Antibody Fv mutations against Paracoccus heat shock protein 15

Target, heat shock protein 15 from Paracoccus (residues unprefixed): MTDSPDGLRLDKWLFFARVFKSRAIAVERVEGGGVRVNDQPCNKPGKLVRPGDRVVVSAFGQVRALEITALGQRRGPATEAQALYHDLDEPA

Starting Fv (heavy chain H: and light chain L:, each numbered sequentially): VH: EVQLVQSGAEVKKPGSSVKVSCKASGGTFSLSAISWVRQAPGQGLEWMGGIGLLDGNTNYAQKFQGRVTITADESTSTAYMELSSLRSEDTAVYYCARKDYFSREGSVSWGQGTLVTVSS VL: NFMLTQPHSVSESPGKTVTISCTRSSGSISKYHVYWYQQRPGSAPTTVIYRNSERPSGVPDRFSGSIDSSSNSASLTISGLKTEDEADYYCQSFDFSIGMTVFGGGTKLTVL

Computed backbone of the complex, before any changes:
């Protein structure tokens, strides 16, 4: 399934949301064990994610928790990217 | 409640290394990030680097790249910062700071600080 | 790369209100959370504001934080000043997209 409205690859979403500055970095972090989706380790950059999914990212010596609110169509400007998620600070 | 307890003060000669420990309690250690921040006498806070404990990913400020190594041991809930090739201008208080992404407050907790004095 | 600029010092009388600014040099202050730390002489920093405007448990509600997108700045406001508020205050932000952590230069608050 390529980039359907029902889901987007994890690596593309991380790139569209400007969590990472390049898709290659997103792929590297996912494959390297730096990402959880809905509290489960995920090493598949092609894992489809949807609005409501929780993503935990470890990168740059930091940890960040996000709830996906939209998938996006492209890597747009920062304000468009910020609309793709909410920052989290507590477990569900 | 998250608490951070650091190792004691050290006196070092120029050219040597120092390794400061930061033992964490409370929260979930592996689901946090630890930063190291120093403060020279009369100066502001200076970020040195950090480690994301989910996978051990590190990042260092350019000024310290090549001299600082940040590590962690999950079994003891302890992070470490090692600074090599010490100079007199490395005299400072070294703090660890911790952010838990599952913390109810989402705030940053600070260790008590470790004075490192570098003198000939 | 960006900087966070704070006034070097501010002063005000007990019972009054003070505001400490923190201006981001490039990029938007609104993209990533701003934290505020209080440091009394001889002590470790403590967090007084996280996520722009939230207070940790035990921090009085006379401490407040805000963001002003038009001036590209964050502010710490302390109302009902007490002599125990005399301290250094630092803002801090982390730009996750480029992996950059920045502290402001610090502001010495004097309560006269």
């Amino acid at each position: 399934m390529t980039d359907s409205p029902d889901g987007l690859r994890l690596d593309k979403w991380l790139f569209f949301a400007r969590v990472f500055k390049s898709r290659a970095i997103a792929v590297e972090r996912v494959e390297g064990g730096g990402v959880r989706v809905n509290d489960q380790p995920c090493n598949k950059p092609g894992k489809l994610v949807r609005p409501g999914d929780r993503v935990v990212v470890s990168a740059f010596g930091q940890v960040r928790a996000l709830e996906i609110t939209a998938l996006g169509q492209r890597r747009g400007p920062a304000t468009e990217a910020q609309a793709l998620y909410h920052d989290l600070d507590e477990p569900a | 409640e998250v608490q951070l307890v650091q190792s004691g003060a050290e006196v070092k000669k120029p050219g040597s290394s120092v390794k400061v420990s930061c033992k964490a309690s409370g929260g979930t250690f592996s689901l946090s990030a630890i930063s190291w921040v120093r403060q020279a006498p009369g100066q502001g806070l200076e970020w040195m680097g950090g480690i994301g404990l989910l996978d051990g990913n590190t990042n260092y400020a350019q000024k310290f790249q090549g001299r600082v190594t940040i590590t962690a041991d999950e079994s003891t809930s302890t992070a470490y910062m090692e600074l090599s090739s010490l100079r007199s201008e490395d005299t400072a208080v070294y703090y660890c700071a911790r952010k838990d992404y599952f913390s109810r407050e989402g705030s940053v907790s600070w260790g008590q600080g470790t004075l490192v004095t570098v003198s000939s | 790369n960006f900087m966070l600029t704070q006034p070097h010092s501010v002063s005000e009388s007990p019972g009054k209100t003070v505001t400490i600014s923190c201006t981001r040099s490039s990029g938007s202050i609104s993209k990533y959370h701003v934290y505020w730390y209080q440091q009394r002489p001889g002590s470790a920093p403590t967090t007084v504001i996280y996520r722009n405007s939230e207070r940790p448990s035990g921090v009085p509600d006379r401490f407040s934080g805000s963001i002003d997108s038009s001036s590209n700045s964050a502010s710490l406001t302390i109302s009902g000043l007490k002599t125990e508020d005399e301290a250094d205050y630092y803002c801090q932000s982390f730009d996750f997209s480029i992996g950059m952590t920045v502290f402001g230069g610090g502001t010495k608050l004097t309560v006269l």

All structures here were modeled, and every effect on binding is a prediction rather than a measurement.

1. The first variant combined L:Lys31Ser and L:Gly99Leu, and predicted affinity was far lower than for the starting design. L:Lys31 had rested against Ala78 and Gln82, with a backbone hydrogen bond to Gln82, while L:Gly99 had only grazed Phe60. The variant could not be placed reliably on the target, so its contacts offered no explanation. The starting design remained the parent sequence.

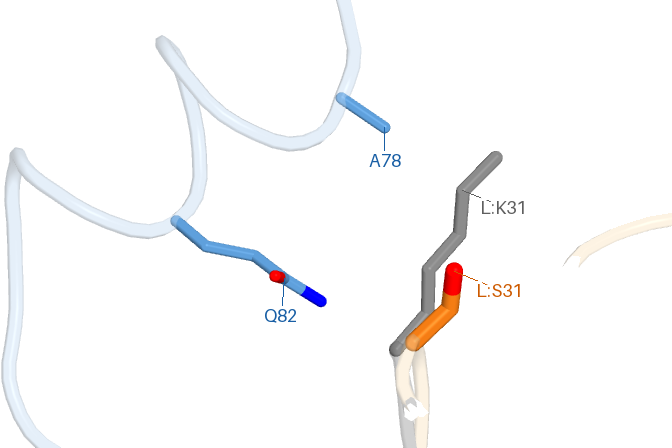
L:Lys31Ser near Ala78 and Gln82, overlaid on the parent's pose, with the old side chain gray, the new one orange and target residues blue. Dashes in these pictures mark polar contacts in a single prediction; the discussion ignores those that don't recur across predictions.

2. With H:Tyr101Leu and L:His33Asn, predicted affinity increased. H:Leu101 kept the tyrosine's contacts with Val56, Val63 and Ala65 and also reached Arg64 and Asp89, suggesting that a branched aliphatic side chain fitted this largely nonpolar strand surface better. L:Asn33 gave up the histidine's contact with Asp87, and H:Lys99 gained a hydrogen bond to the Val63 backbone. Both mutations were carried forward, their separate effects unknown.

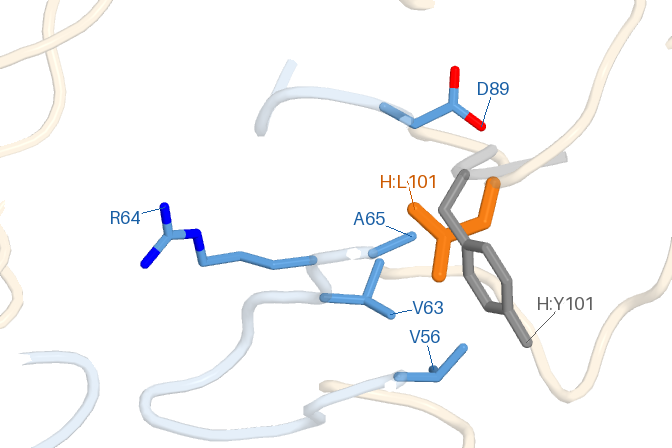
H:Tyr101Leu with Val56, Val63, Arg64, Ala65 and Asp89.

3. H:Asp55Gly alone gave higher predicted affinity. The aspartate had formed a salt bridge with Arg29 and a hydrogen bond to Ser58, whereas glycine merely brushed Gly32, Gly33 and Gly34. In exchange, H:Gly52 and H:Leu54 made backbone hydrogen bonds to Ser58, and H:Leu54 shifted its packing from Ser58 to Val56. Removing the side chain probably let CDR-H2 settle more snugly. The mutation joined the parent sequence.

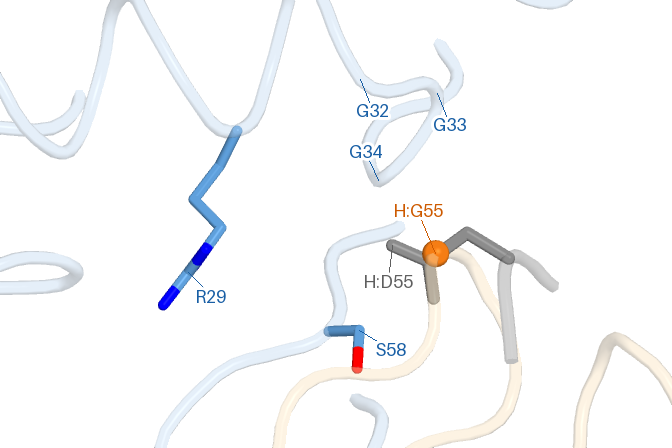
H:Asp55Gly with Arg29, Gly32, Gly33, Gly34 and Ser58.

4. When H:Gly55Asp, H:Asn57Asp and H:Phe102Gly were made together, predicted affinity decreased. H:Asp55 recovered its salt bridge with Arg29, but the backbone hydrogen bonds to Ser58 disappeared, as did the contact of H:Leu54 with Val56. H:Asp57 touched Arg29 without pairing with its charge, and H:Gly102 lost the phenylalanine's contact with Ala65. Undoing the previous loop adjustment likely contributed, and the parent sequence was retained.

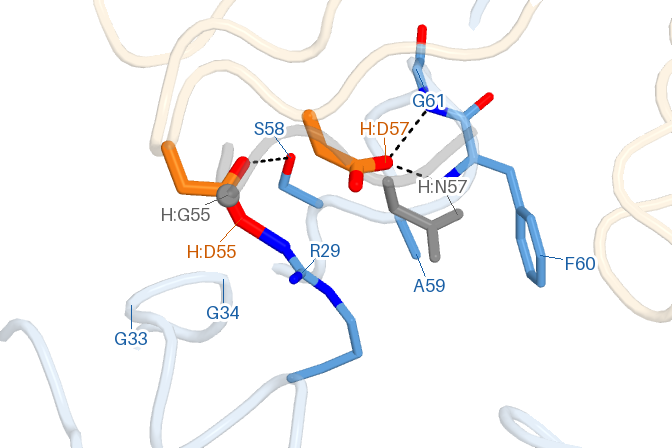
H:Asn57Asp and H:Gly55Asp with Arg29, Gly33, Gly34 and Ser58 through Gly61.

5. The combination of H:Asn57Asp, H:Arg104Thr and L:Phe96Tyr increased predicted affinity. H:Asp57 preserved the asparagine's hydrogen bonds to the Phe60 and Gly61 backbone and, with glycine at H:55, added a salt bridge to Arg29. L:Tyr96 still lay against Gln62 and Arg64 and extended to Glu90, which also gained a hydrogen bond from L:Asn33. Neither residue at H:104 held a lasting target contact. Either area of new contacts could have helped, and all three mutations were kept.

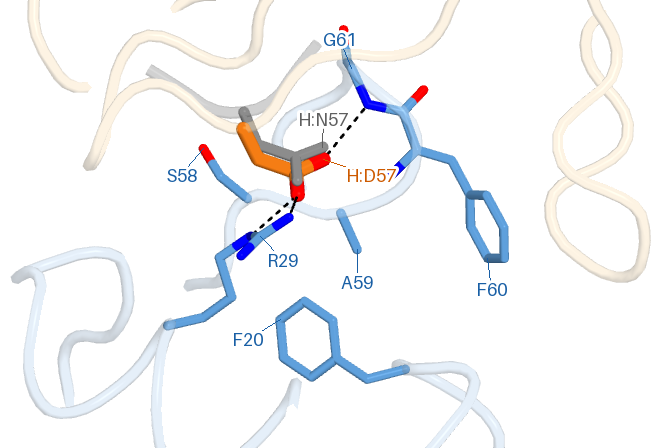
H:Asn57Asp with Phe20, Arg29 and Ser58 through Gly61.

6. For H:Leu54Gln with L:Tyr32Val, predicted affinity was lower. H:Leu54 had covered Gly34, Val35, Arg36 and Val56. Glutamine hydrogen-bonded to the Gly33 backbone but left both valines, plausibly a poor trade on a partly hydrophobic patch. L:Val32 lost the tyrosine's contact with Glu90, and nearby hydrogen bonds from L:Lys31 to Gln82 and from the L:Asn33 backbone to Glu90 also went. Neither mutation was adopted.

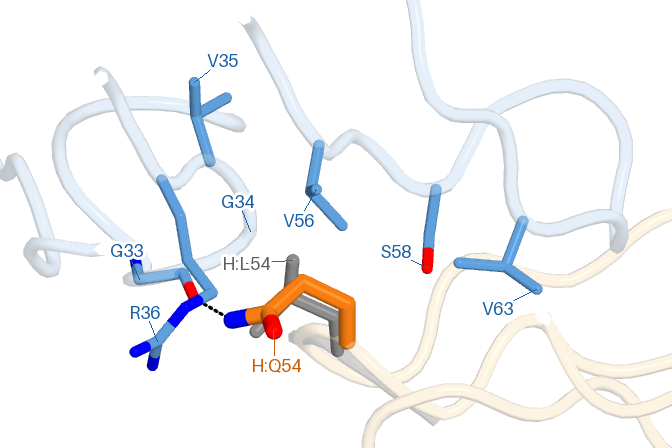
H:Leu54Gln with Gly33 through Arg36, Val56, Ser58 and Val63.

7. H:Lys99Arg and L:Ser30Gly left predicted affinity essentially unchanged. Arginine maintained the lysine's salt bridge with Asp89 and added a hydrogen bond to the Val63 backbone, while L:30 only skimmed Pro91 before and after. The added bond brought no evident net benefit in this pairing, so the parent sequence stayed as it was.

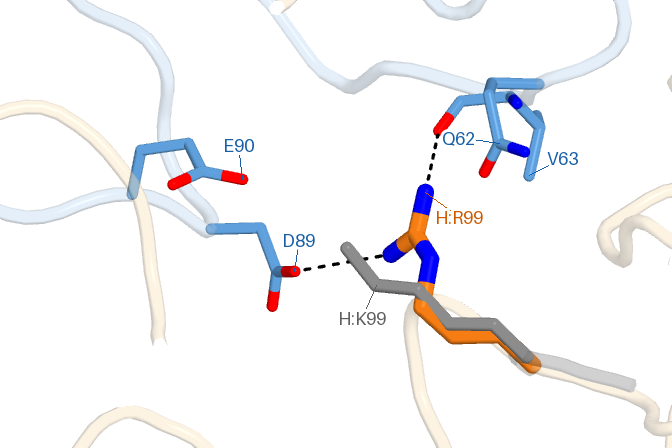
H:Lys99Arg with Gln62, Val63, Asp89 and Glu90.

8. Two reversions, H:Gly55Asp and L:Asn33His, decreased predicted affinity sharply. H:Asp55 bonded to Ser58, this time without an Arg29 salt bridge, while H:Gly52 lost its bond to Ser58 and H:Leu54 came away from Val35 and Val56. L:His33 still bonded to the Asp89 backbone but lacked the asparagine's hydrogen bonds to Glu90. Losses in both chains may have added up, and the variant was dropped.

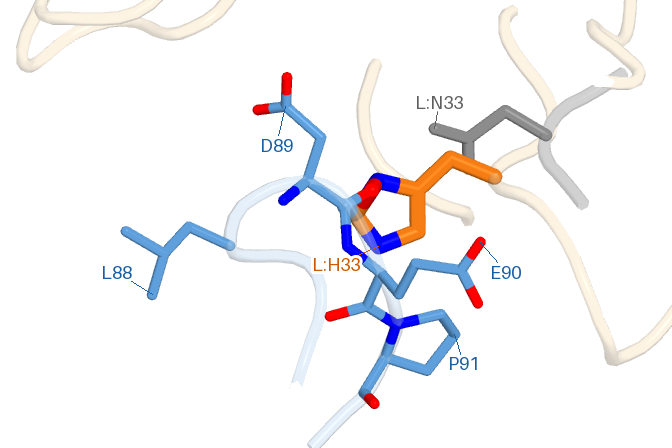
L:Asn33His with Leu88, Asp89, Glu90 and Pro91.

9. With the single mutation H:Ser32Tyr, predicted affinity was lower. Serine and tyrosine each made only glancing contact with Val63, and the other change was a new contact between H:Leu54 and Val57. The contacts did not explain the decrease. Serine stayed in the parent sequence.

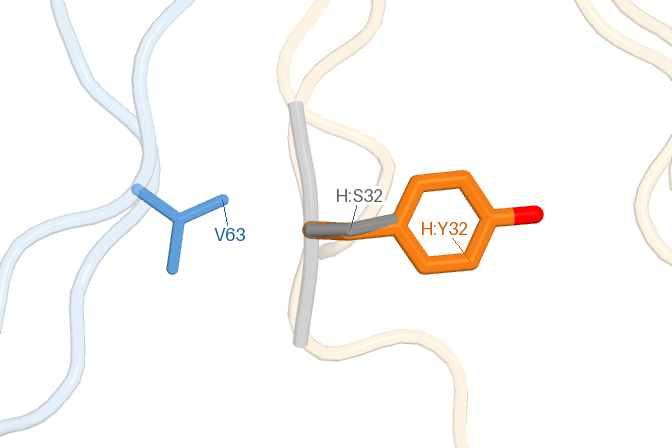
H:Ser32Tyr with Val63.

10. Pairing H:Asn59Tyr with L:Lys31Asn decreased predicted affinity. H:Tyr59 leaned on Phe60 as asparagine had, finding no new partner for its ring. L:Asn31, probably too short to stand in for lysine, lost the hydrogen bond to Gln82. The bond from H:Gly52 to Ser58 and the contact of L:Asn33 with Pro91 also vanished. Both mutations were set aside.

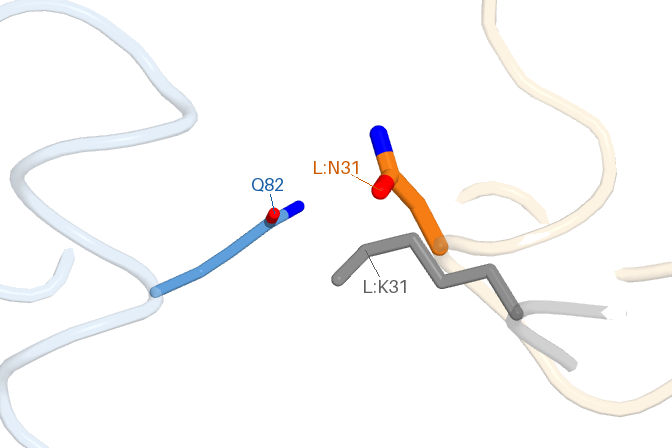
L:Lys31Asn with Gln82.

11. H:Lys99Arg returned alongside L:Phe94Asn, and predicted affinity was higher. H:Arg99 again engaged both Asp89 and the Val63 backbone, as its broad guanidinium group allows. L:Asn94 largely withdrew from Gln62, while new hydrogen bonds linked L:Tyr96 to Glu90 and H:Asn59 to the Phe60 backbone. Comparison with variant 7 suggested that L:Asn94 mattered, alone or with the arginine, although it was never tested separately. Both entered the parent sequence.

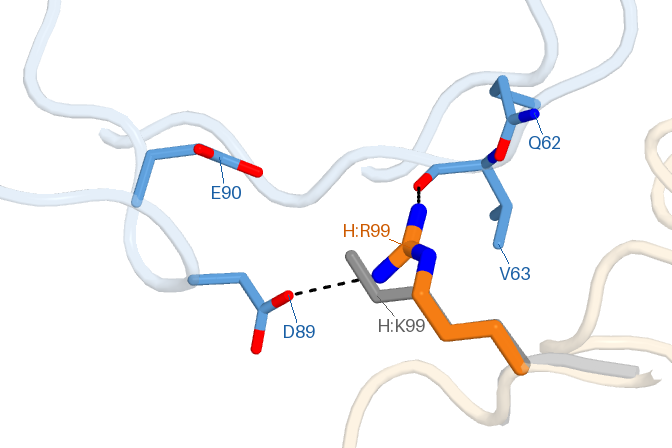
H:Lys99Arg beside Gln62, Val63, Asp89 and Glu90.

12. L:Asn33His together with L:Asn94Tyr gave lower predicted affinity. Histidine preserved the bond to the Asp89 backbone and the packing against Glu90 and Pro91, but the backbone hydrogen bond to Glu90 was lost. L:Tyr94 found no stable partner on the target. Hydrogen bonds from H:Asn59, L:Lys31 and L:Tyr96 also disappeared, hinting at a disturbance beyond the mutated sites. The parent sequence was unchanged.

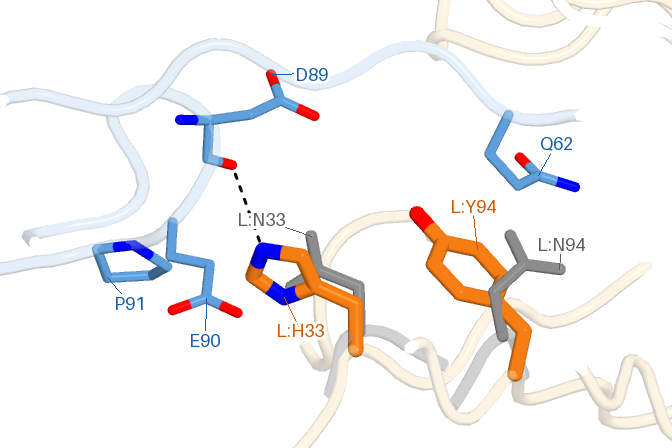
L:Asn33His and L:Asn94Tyr with Gln62, Asp89, Glu90 and Pro91.

13. In the variant carrying H:Leu101Tyr, L:Tyr32His and L:Asn94Phe, predicted affinity was far lower. H:Tyr101 held only Val63, giving up the leucine's contacts with Val56, Arg64, Ala65 and Asp89. L:Phe94 regained Gln62 and L:His32 remained peripheral, but L:Lys31 lost its bond to Gln82 and L:Asn33 lost contacts with Glu90 and Pro91. A poorly fitting ring at H:101 was one plausible cause. None of these mutations was kept.

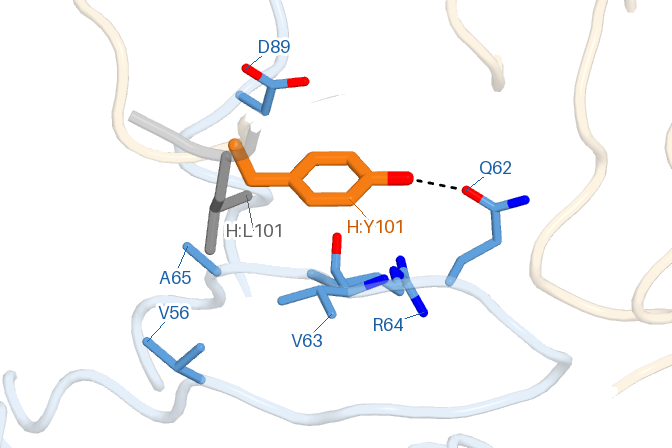
H:Leu101Tyr with Val56, Gln62 through Ala65 and Asp89.

14. After H:Leu54Thr and L:Tyr96Gln, predicted affinity decreased greatly. The shorter threonine lay against Gly34 and Ser58, no longer reaching Val35, Arg36 or Val56, and its backbone bond to Ser58 was gone. L:Gln96 replaced the tyrosine's packing against Gln62, Arg64 and Glu90, and its bond to Glu90, with faint contacts. Both sites lost a large packing surface, so either could have been responsible. The variant was discarded.

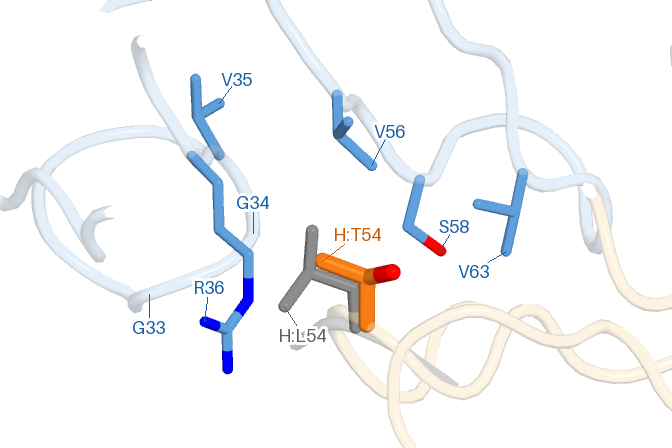
H:Leu54Thr with Gly33 through Arg36, Val56, Ser58 and Val63.

15. With H:Leu101Tyr and H:Phe102Ser, predicted affinity was much lower. Tyrosine formed a hydrogen bond to Gln62, but its packing again shrank to Val63. H:Ser102 lost Ala65, and the main-chain hydrogen bond between H:Ile51 and Gly61 broke. The new polar contact apparently could not offset these losses, and the parent sequence stood.

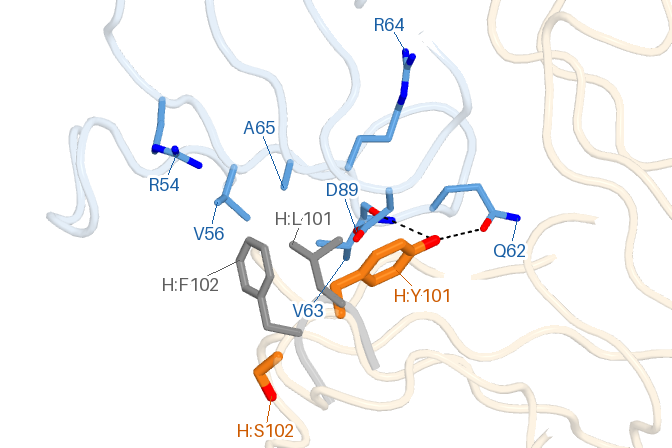
H:Leu101Tyr and H:Phe102Ser with Arg54, Val56, Gln62 through Ala65 and Asp89.

The best design overall was variant 11, with far higher predicted affinity than the start. It carried H:Asp55Gly, H:Asn57Asp, H:Lys99Arg, H:Tyr101Leu, H:Arg104Thr, L:His33Asn, L:Phe94Asn and L:Phe96Tyr.

Final Fv: VH: EVQLVQSGAEVKKPGSSVKVSCKASGGTFSLSAISWVRQAPGQGLEWMGGIGLLGGDTNYAQKFQGRVTITADESTSTAYMELSSLRSEDTAVYYCARRDLFSTEGSVSWGQGTLVTVSS VL: NFMLTQPHSVSESPGKTVTISCTRSSGSISKYNVYWYQQRPGSAPTTVIYRNSERPSGVPDRFSGSIDSSSNSASLTISGLKTEDEADYYCQSNDYSIGMTVFGGGTKLTVL

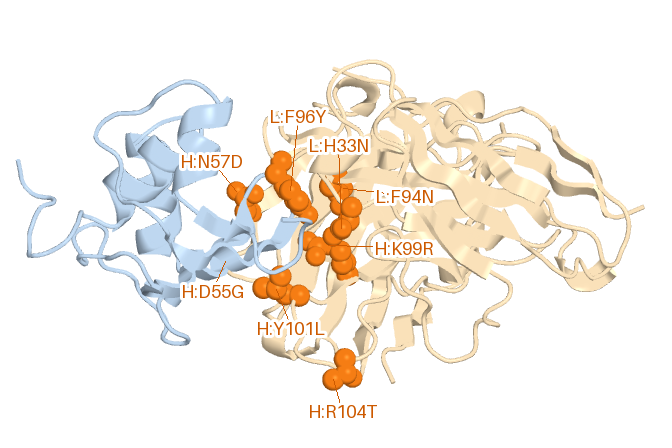
The final complex, with the target pale blue, the binder pale orange and side chains that differ from the start as orange spheres.

Against this target, the predictions favored aliphatic packing on the exposed strands: leucine at H:54 over Val35, Arg36 and Val56, and leucine at H:101 over Val56, Val63 and Ala65, with H:Phe102 alongside. They favored glycine at H:55, the only gain isolated by a single mutation, apparently because it let the CDR-H2 backbone bond to Ser58. Aspartate at H:57 could then pair with Arg29 while bonding to the Phe60 and Gly61 backbone.

Around the acidic Asp89 and Glu90, the favored design offered positive charges and hydrogen-bonding groups: H:Arg99 and L:Arg51 for Asp89, L:Asn33 for both residues, and the aromatic L:Tyr96 for Glu90. It also kept the long L:Lys31 for Gln82 and had a small polar residue at L:94.

The predictions argued against aspartate at H:55 and tyrosine at H:32. With less certainty, because the mutations came in groups, they also disfavored tyrosine at H:101, polar side chains at H:54, very small ones at H:102, shorter ones at L:31, histidine at L:33, aromatic rings at L:94 and glutamine at L:96.